An arginine stood on one of the target's strands, meeting an acidic side chain and an aromatic ring of the binder at once. Our target was an HTH arsR-type domain-containing protein from Actinomycetes, and our binder a minibinder of 76 residues. Every structure and binding effect you will hear about was computed rather than measured.

Here is the target: MAATQQYVYPDRDEIRIEAVLAALADPVRLDMVRQLADAGSEISCSGFDVAVTKSTLTHHLRTLREAGIIMGRQQGTARYNSLRRNDLDELFPGLLQGVLAARR

And here is the starting binder: SKKVKKLEQEINDYEFVLIDYDQELKKLDKAEKKSGGKDPKIKQKKKDVKREKKVAKRKMKKVEKKLKKAEKAEAQ

Predicted complex (target, then binder):
């Protein structure tokens, strides 16, 4: 039972708009979301191009994960991250597209 | 509970951070051997990584204490 709970994310119906907006209101986290969108696939934790320590990066990933923006997948000693794009697009039409198009 | 599960996930996150630091130290050890042990930039980088790893260990121990407190409170 407990062995299957590697990541804690909100279920689709637990995702709240204010939590999503709060998680995106950070320049590093916004940049990480852009990198995921540009990749179009999952990115390992070390695959993010950000100038922060590994412990700070992990905190950012946890913030995004708990808000429902990304999901994680563990494989051996590696962790991979991907956008919950379908969920976000269905729950909040246009939101992610607008965020990704912003340049300021 | 959600609180306990979140703390367990945070500890798991730190465990992977520590693994990543160890892998980086292994890469730096290899690079140091290639340079004949003379490159002060590699020596300084190893020092910085070890410092960051120590900070991550301290943060993880703090979360472990929070987890134990949360488990006791929910068992009451």
């Amino acid at each position: 039972m407990a062995a299957t709970q590697q990541y804690v994310y909100p279920d689709r119906d637990e995702i709240r708009i204010e939590a999503v907006l709060a998680a995106l209101a950070d320049p590093v986290r916004l940049d990480m979301v852009r990198q995921l969108a540009d990749a179009g696939s999952e990115i390992s934790c070390s695959g993010f191009d950000v100038a922060v320590t590994k412990s700070t990066l992990t905190h950012h990933l946890r913030t995004l994960r708990e808000a429902g923006i990304i999901m994680g997948r563990q494989q051996g000693t590696a962790r991979y991250n991907s956008l919950r794009r379908n969920d976000l697009d269905e729950l909040f039409p246009g939101l992610l597209q607008g965020v990704l198009a912003a340049r300021r | 509970s959600k609180k306990v599960k979140k703390l367990e996930q945070e500890i798991n996150d730190y465990e992977f951070v520590l693994i990543d630091y160890d892998q980086e130290l292994k890469k730096l050890d290899k690079a140091e051997k290639k340079s004949g042990g003379k490159d002060p930039k590699i020596k300084q980088k190893k020092k910085d990584v070890k410092r960051e790893k120590k900070v991550a260990k301290r943060k993880m121990k703090k979360v472990e204490k929070k987890l134990k407190k949360a488990e006791k409170a929910e068992a009451q």

That arginine was the target's Arg79. Along the binder's first helix, Asp13 formed salt bridges with it and with Arg65, while Phe16 lay against it. Further along, the binder's Val17, Asp20, Tyr21 and Glu24 gathered around the target's Lys54. Every substitution was made in the binder, on the best design so far, which I'll call the working design.

When lysine 6 to arginine, aspartate 13 to glutamine, phenylalanine 16 to tyrosine and glutamate 52 to tryptophan were introduced, the predicted complex was far weaker. No reliable placement emerged. Glutamine lacks the charge that paired Asp13 with the target's arginines, a plausible cost, though the substitutions could not be separated.

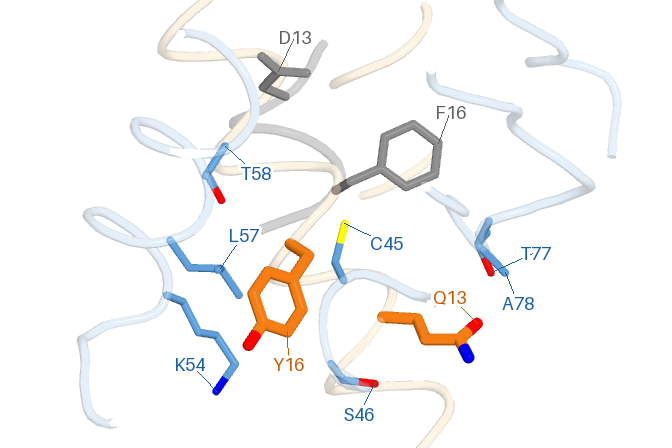
Phenylalanine 16 to tyrosine and aspartate 13 to glutamine near the target's Lys54, Thr58 and Thr77, with old side chains gray, new ones orange and target residues blue. Only one of the repeated predictions is pictured each time, with dashes for its possible hydrogen bonds; the text goes by what most predictions agree on, which may be fewer bonds.

The aspartate 20 to glutamine variant was predicted to bind more tightly, and became the working design. Like the aspartate, Gln20 rested against the target's Lys54, but it added a hydrogen bond to the backbone of Thr77. Its longer reach and amide donor probably outweighed the binder's Phe16 losing touch with the target's Gln74.

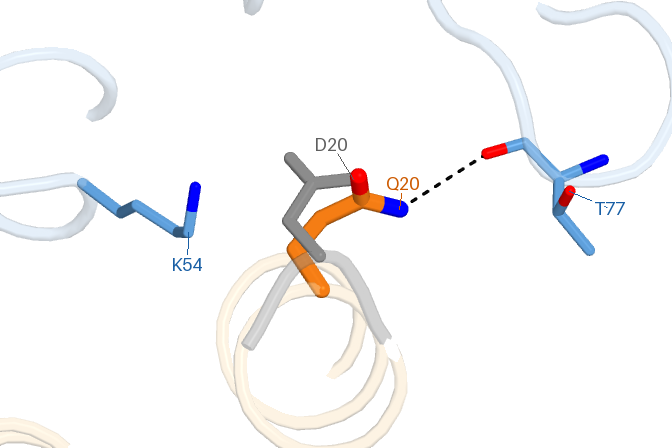
Aspartate 20 to glutamine, with the target's Lys54 and Thr77.

With phenylalanine 16 to isoleucine applied, predicted binding was sharply reduced. The ring had lain against the target's Cys45 and Arg79, and the variant could not be placed with confidence. A smaller, branched side chain presumably could not replace that flat face against arginine.

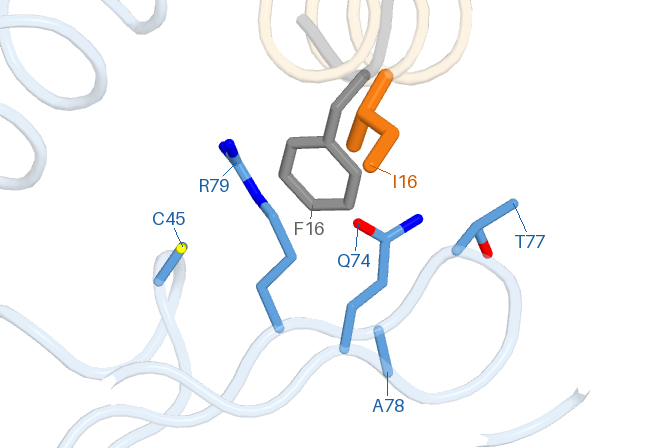
Phenylalanine 16 to isoleucine, with the target's Cys45, Thr77 and Arg79.

With glutamine 9 to glycine, phenylalanine 16 to tryptophan, aspartate 39 to serine and valine 55 to glutamate, affinity was expected to increase, and all four were carried forward. Trp16 kept the ring's contacts and added a hydrogen bond to the target's Thr77 backbone, something an indole NH can offer. Gly9 traded contact with the target's Tyr7 for a backbone hydrogen bond to Arg62, which lost its salt bridge to the binder's Glu10. The other two positions made no lasting contact. Tryptophan was an attractive explanation, but was never tested alone.

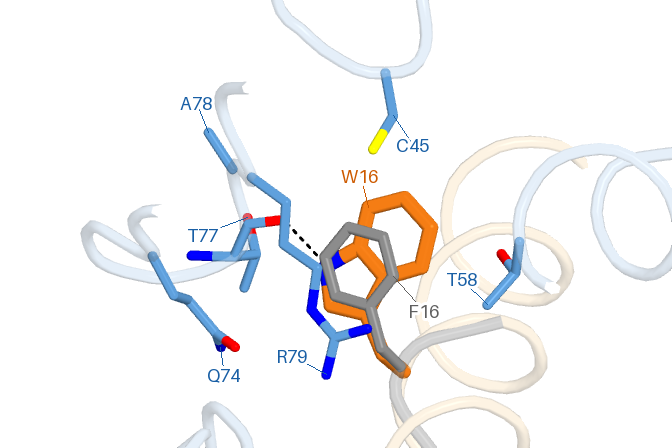
Phenylalanine 16 to tryptophan, with the target's Cys45, Thr77 and Arg79.

Changing aspartate 13 to glutamate, tyrosine 14 to tryptophan, tryptophan 16 to tyrosine and glutamine 20 to phenylalanine seemed to hurt predicted binding badly. The binder's position became uncertain. Both side chains that had bonded to the target's Thr77 backbone were gone, and the longer acid may have fitted poorly among Arg62, Arg65 and Arg79.

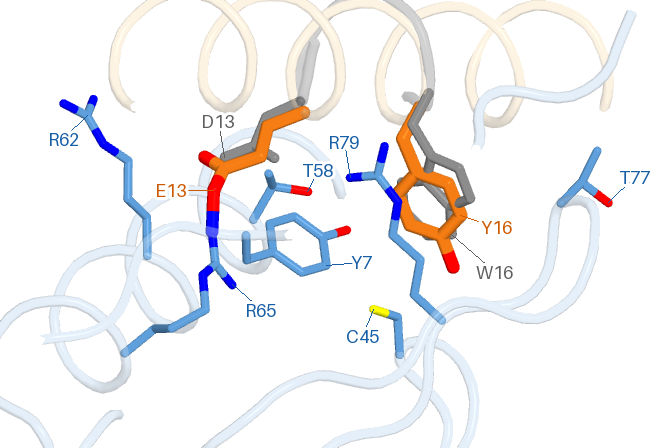
Aspartate 13 to glutamate and tryptophan 16 to tyrosine, with the target's Arg62, Arg65, Thr77 and Arg79.

Under valine 17 to isoleucine, tyrosine 21 to phenylalanine, glutamate 24 to alanine and glutamate 52 to asparagine, computed affinity went far down. The original residues had held the target's stretch from Thr53 to Thr58, including a salt bridge to Lys54. The binder now sat differently, against the target's Leu21, Ala22, Leu24 and Ala25, perhaps because its less polar face suited that greasy patch.

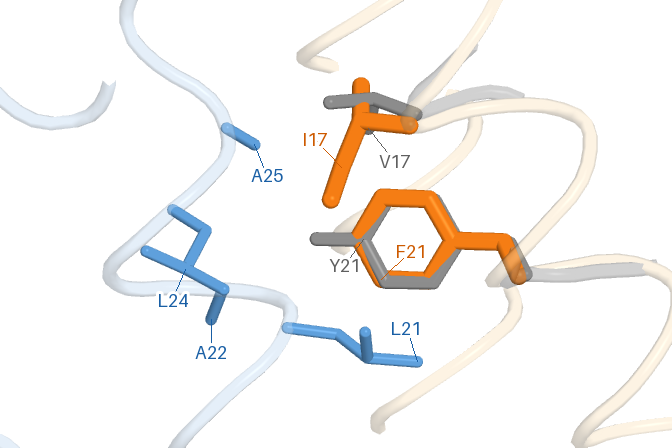
Valine 17 to isoleucine and tyrosine 21 to phenylalanine, with the earlier binder laid onto the variant's pose near the target's Leu21, Ala22, Leu24 and Ala25.

When glycine 9 to glutamine was introduced, the modelled complex was much weaker. Gly9 had bonded through its backbone to the target's Arg62, and the variant found no dependable position. The contacts did not explain this, since earlier designs had accommodated glutamine here.

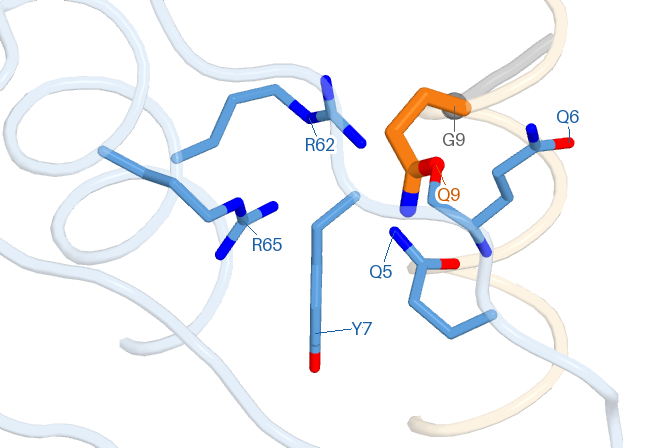
Glycine 9 to glutamine, laid onto the earlier pose, with the target's Tyr7, Arg62 and Arg65.

The variant with glutamate 10 to leucine, asparagine 12 to tyrosine, glutamine 20 to asparagine and glutamine 23 to serine was predicted to bind far less tightly. Its placement was unresolved. Asn12 had hydrogen-bonded to the target's Arg79, where a ring might crowd, and a shortened residue 20 might fall short of Thr77.

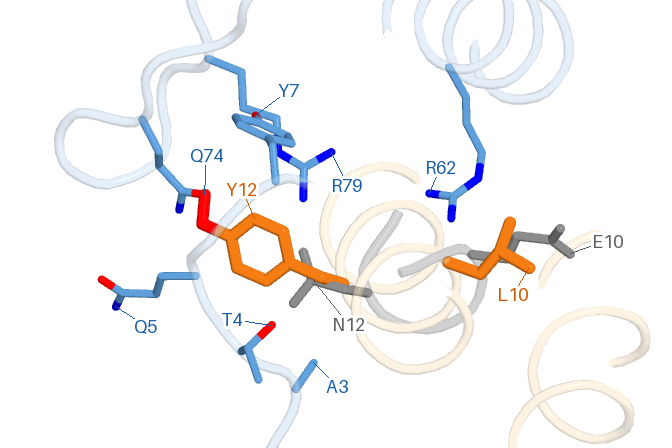
Asparagine 12 to tyrosine and glutamate 10 to leucine, with the target's Gln5, Arg62 and Arg79.

With lysine 2 to leucine, glycine 9 to glutamine, asparagine 12 to alanine and glutamine 23 to methionine, predicted binding was roughly maintained, and the working design stayed. This time Gln9 settled against the target's Tyr7, and the binder's Glu10 regained its salt bridge to Arg62. Ala12 bonded to the target's Arg79 through its backbone, suggesting that the asparagine side chain was dispensable here.

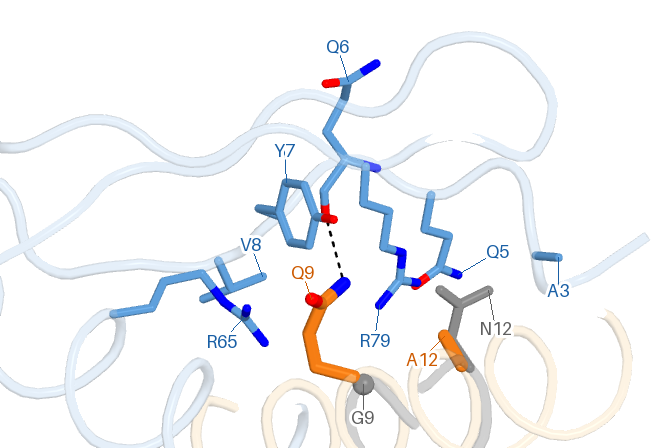
Glycine 9 to glutamine and asparagine 12 to alanine, with the target's Gln5, Tyr7 and Arg79.

Given glycine 9 to glutamate, asparagine 12 to glutamate, aspartate 13 to asparagine and tryptophan 16 to tyrosine, affinity was expected to decrease steeply. No trustworthy arrangement appeared. Acids nearby apparently could not make up for losing both Asp13's charge and Trp16's indole beside the target's Arg79.

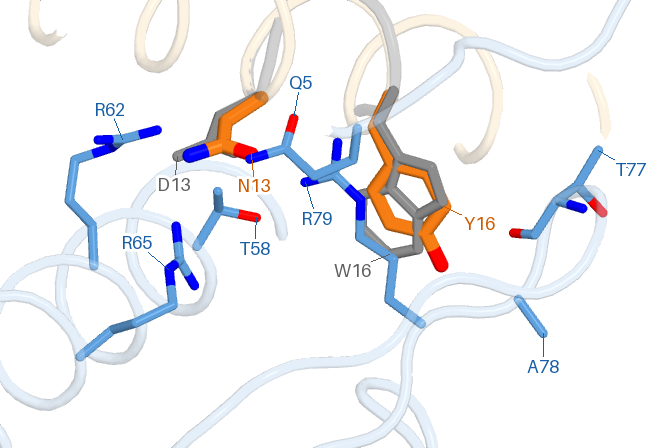
Tryptophan 16 to tyrosine and aspartate 13 to asparagine, laid onto the earlier pose, with the target's Arg62, Arg65, Thr77 and Arg79.

Changing asparagine 12 to glutamine, aspartate 13 to histidine, tyrosine 14 to threonine and alanine 56 to glutamine seemed to do great harm to modelled binding. The docking was again uncertain. Residues 14 and 56 had only grazed the target's Ser55, so my suspicion fell mainly on the lost salt bridges of Asp13.

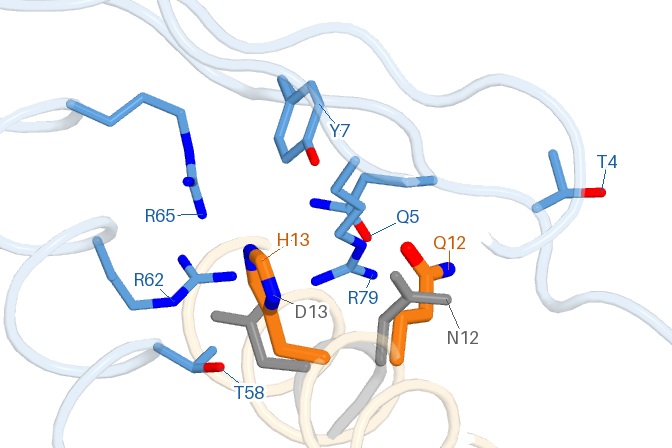
Aspartate 13 to histidine and asparagine 12 to glutamine, laid onto the earlier pose, with the target's Gln5, Arg62, Arg65 and Arg79.

Under tyrosine 14 to phenylalanine, computed affinity held about steady, and the substitution was not kept. Either ring merely brushed the target's Ser55, so the hydroxyl probably contributed little.

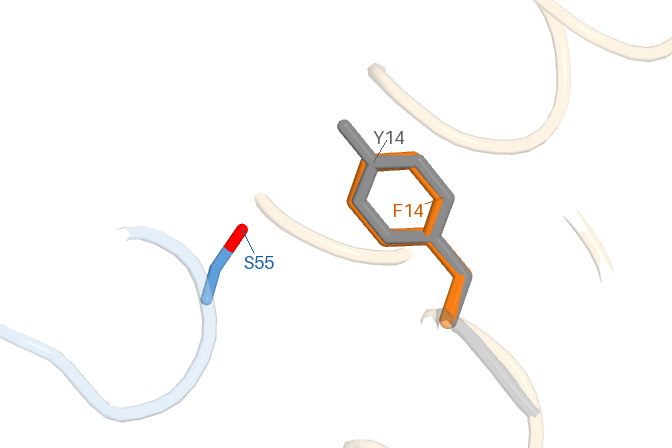
Tyrosine 14 to phenylalanine, with the target's Ser55.

When asparagine 12 to glutamate, glutamine 20 to tyrosine, tyrosine 21 to aspartate and glutamine 23 to asparagine were introduced, the predicted complex was far weaker. It had no convincing geometry. Replacing Gln20 and Tyr21 together may have undone both the packing around the target's Lys54 and a bond to Thr77.

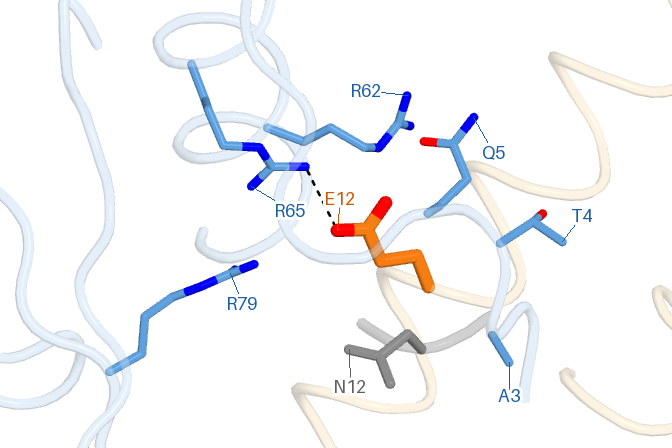
Asparagine 12 to glutamate, with the target's Gln5, Arg62, Arg65 and Arg79.

The lysine 6 to proline variant was predicted to bind about as tightly as the working design, which remained in place. A salt bridge to the target's Glu66 vanished, and proline made no lasting contact, so that pairing seemed expendable.

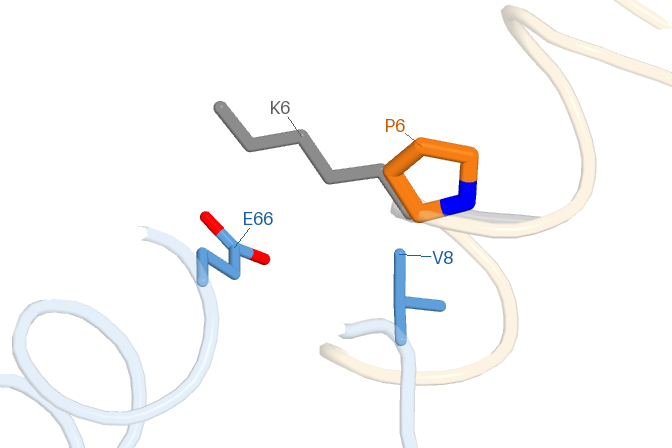
Lysine 6 to proline, with the target's Val8 and Glu66.

With isoleucine 19 to phenylalanine applied, predicted binding was greatly reduced. Ile19 had leaned on the target's Thr77, and the variant could not be positioned reliably. The larger ring may have crowded that loop.

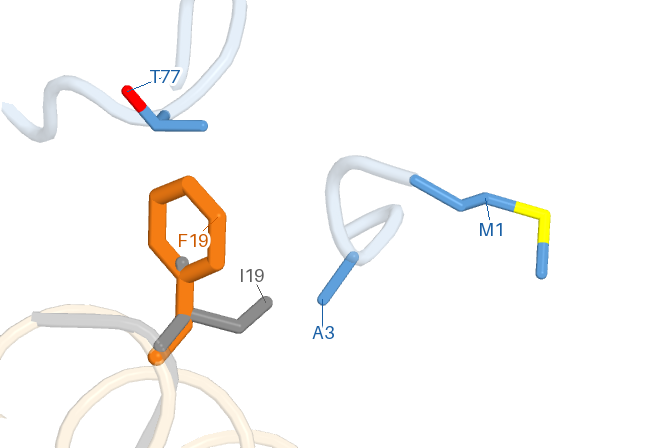
Isoleucine 19 to phenylalanine, laid onto the earlier pose, with the target's Met1, Ala3 and Thr77.

Given glycine 9 to glutamine, tyrosine 21 to isoleucine, valine 63 to alanine and lysine 69 to alanine, affinity was expected to stay about level, and none was retained. Gln9 met the target's Tyr7 and the binder's Glu10 paired with Arg62, perhaps offsetting Ile21's fainter contact with the target's Lys54. Both alanines lay outside the interface.

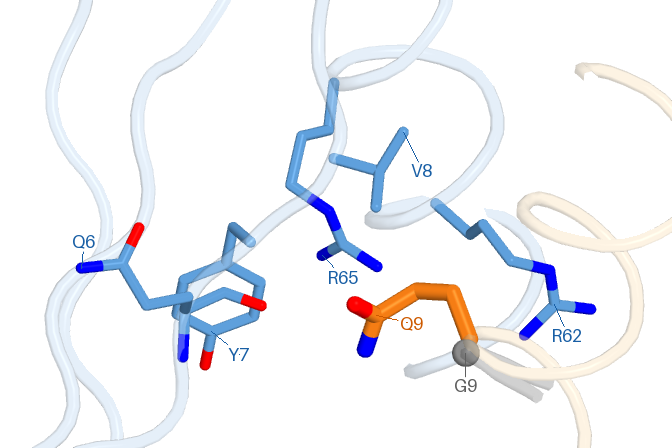
Glycine 9 to glutamine, with the target's Tyr7, Arg62 and Arg65.

Changing lysine 2 to leucine, lysine 6 to arginine, glycine 9 to glutamine and aspartate 29 to asparagine seemed to help predicted binding, and this became the working design. Gln9 gave up glycine's backbone bond, but hydrogen-bonded to the target's Gln5 and lay against Tyr7 and Arg65. Arg6 rested on the target's Glu66 without a salt bridge, Leu2 skimmed Val8, and Asn29 made no lasting contact. The binder's Glu10 recovered its salt bridge to the target's Arg62, and Trp16 took over from Asp13 against Thr58. Since glutamine 9 alone had fared so poorly, the credit belonged to the combination.

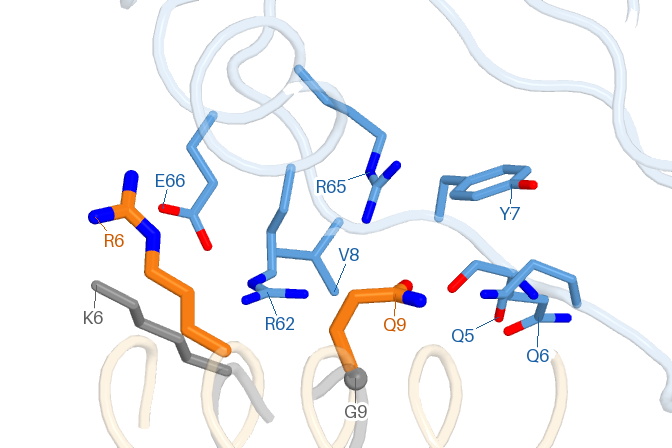
Glycine 9 to glutamine and lysine 6 to arginine, with the target's Gln5, Tyr7, Arg65 and Glu66.

That was the best design overall, with a confidently modelled interface and far better predicted binding than the start.

Here is its sequence: SLKVKRLEQEINDYEWVLIQYDQELKKLNKAEKKSGGKSPKIKQKKKDVKREKKEAKRKMKKVEKKLKKAEKAEAQ

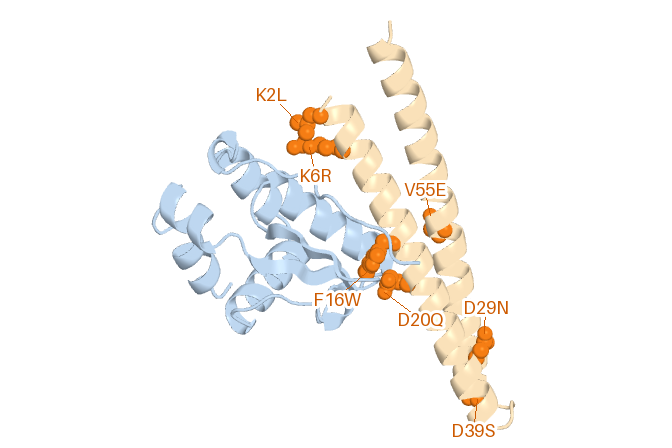
The whole final complex, with the target pale blue, the binder pale orange and side chains that differ from the start as orange spheres.

So what did this target want? The predictions favored a helix presenting acids at positions 10 and 13 to the target's arginines, with Asp13 reaching Arg62, Arg65 and Arg79. They favored a broad aromatic at 16, tryptophan in the best design, and glutamine at 20, both bonding to the target's Thr77 backbone. The binder's Val17, Tyr21 and Glu24 completed the hold on the target's Lys54. Positions 6 and 14 tolerated some change, while glutamine at 9 depended on its company.

The predictions argued against isoleucine at 16 and phenylalanine at 19, each costly alone. More tentatively, because these came only in combinations, they disfavored tyrosine at 16, replacing Asp13 or Gln20, and stripping polar groups from the face that met the target's Lys54.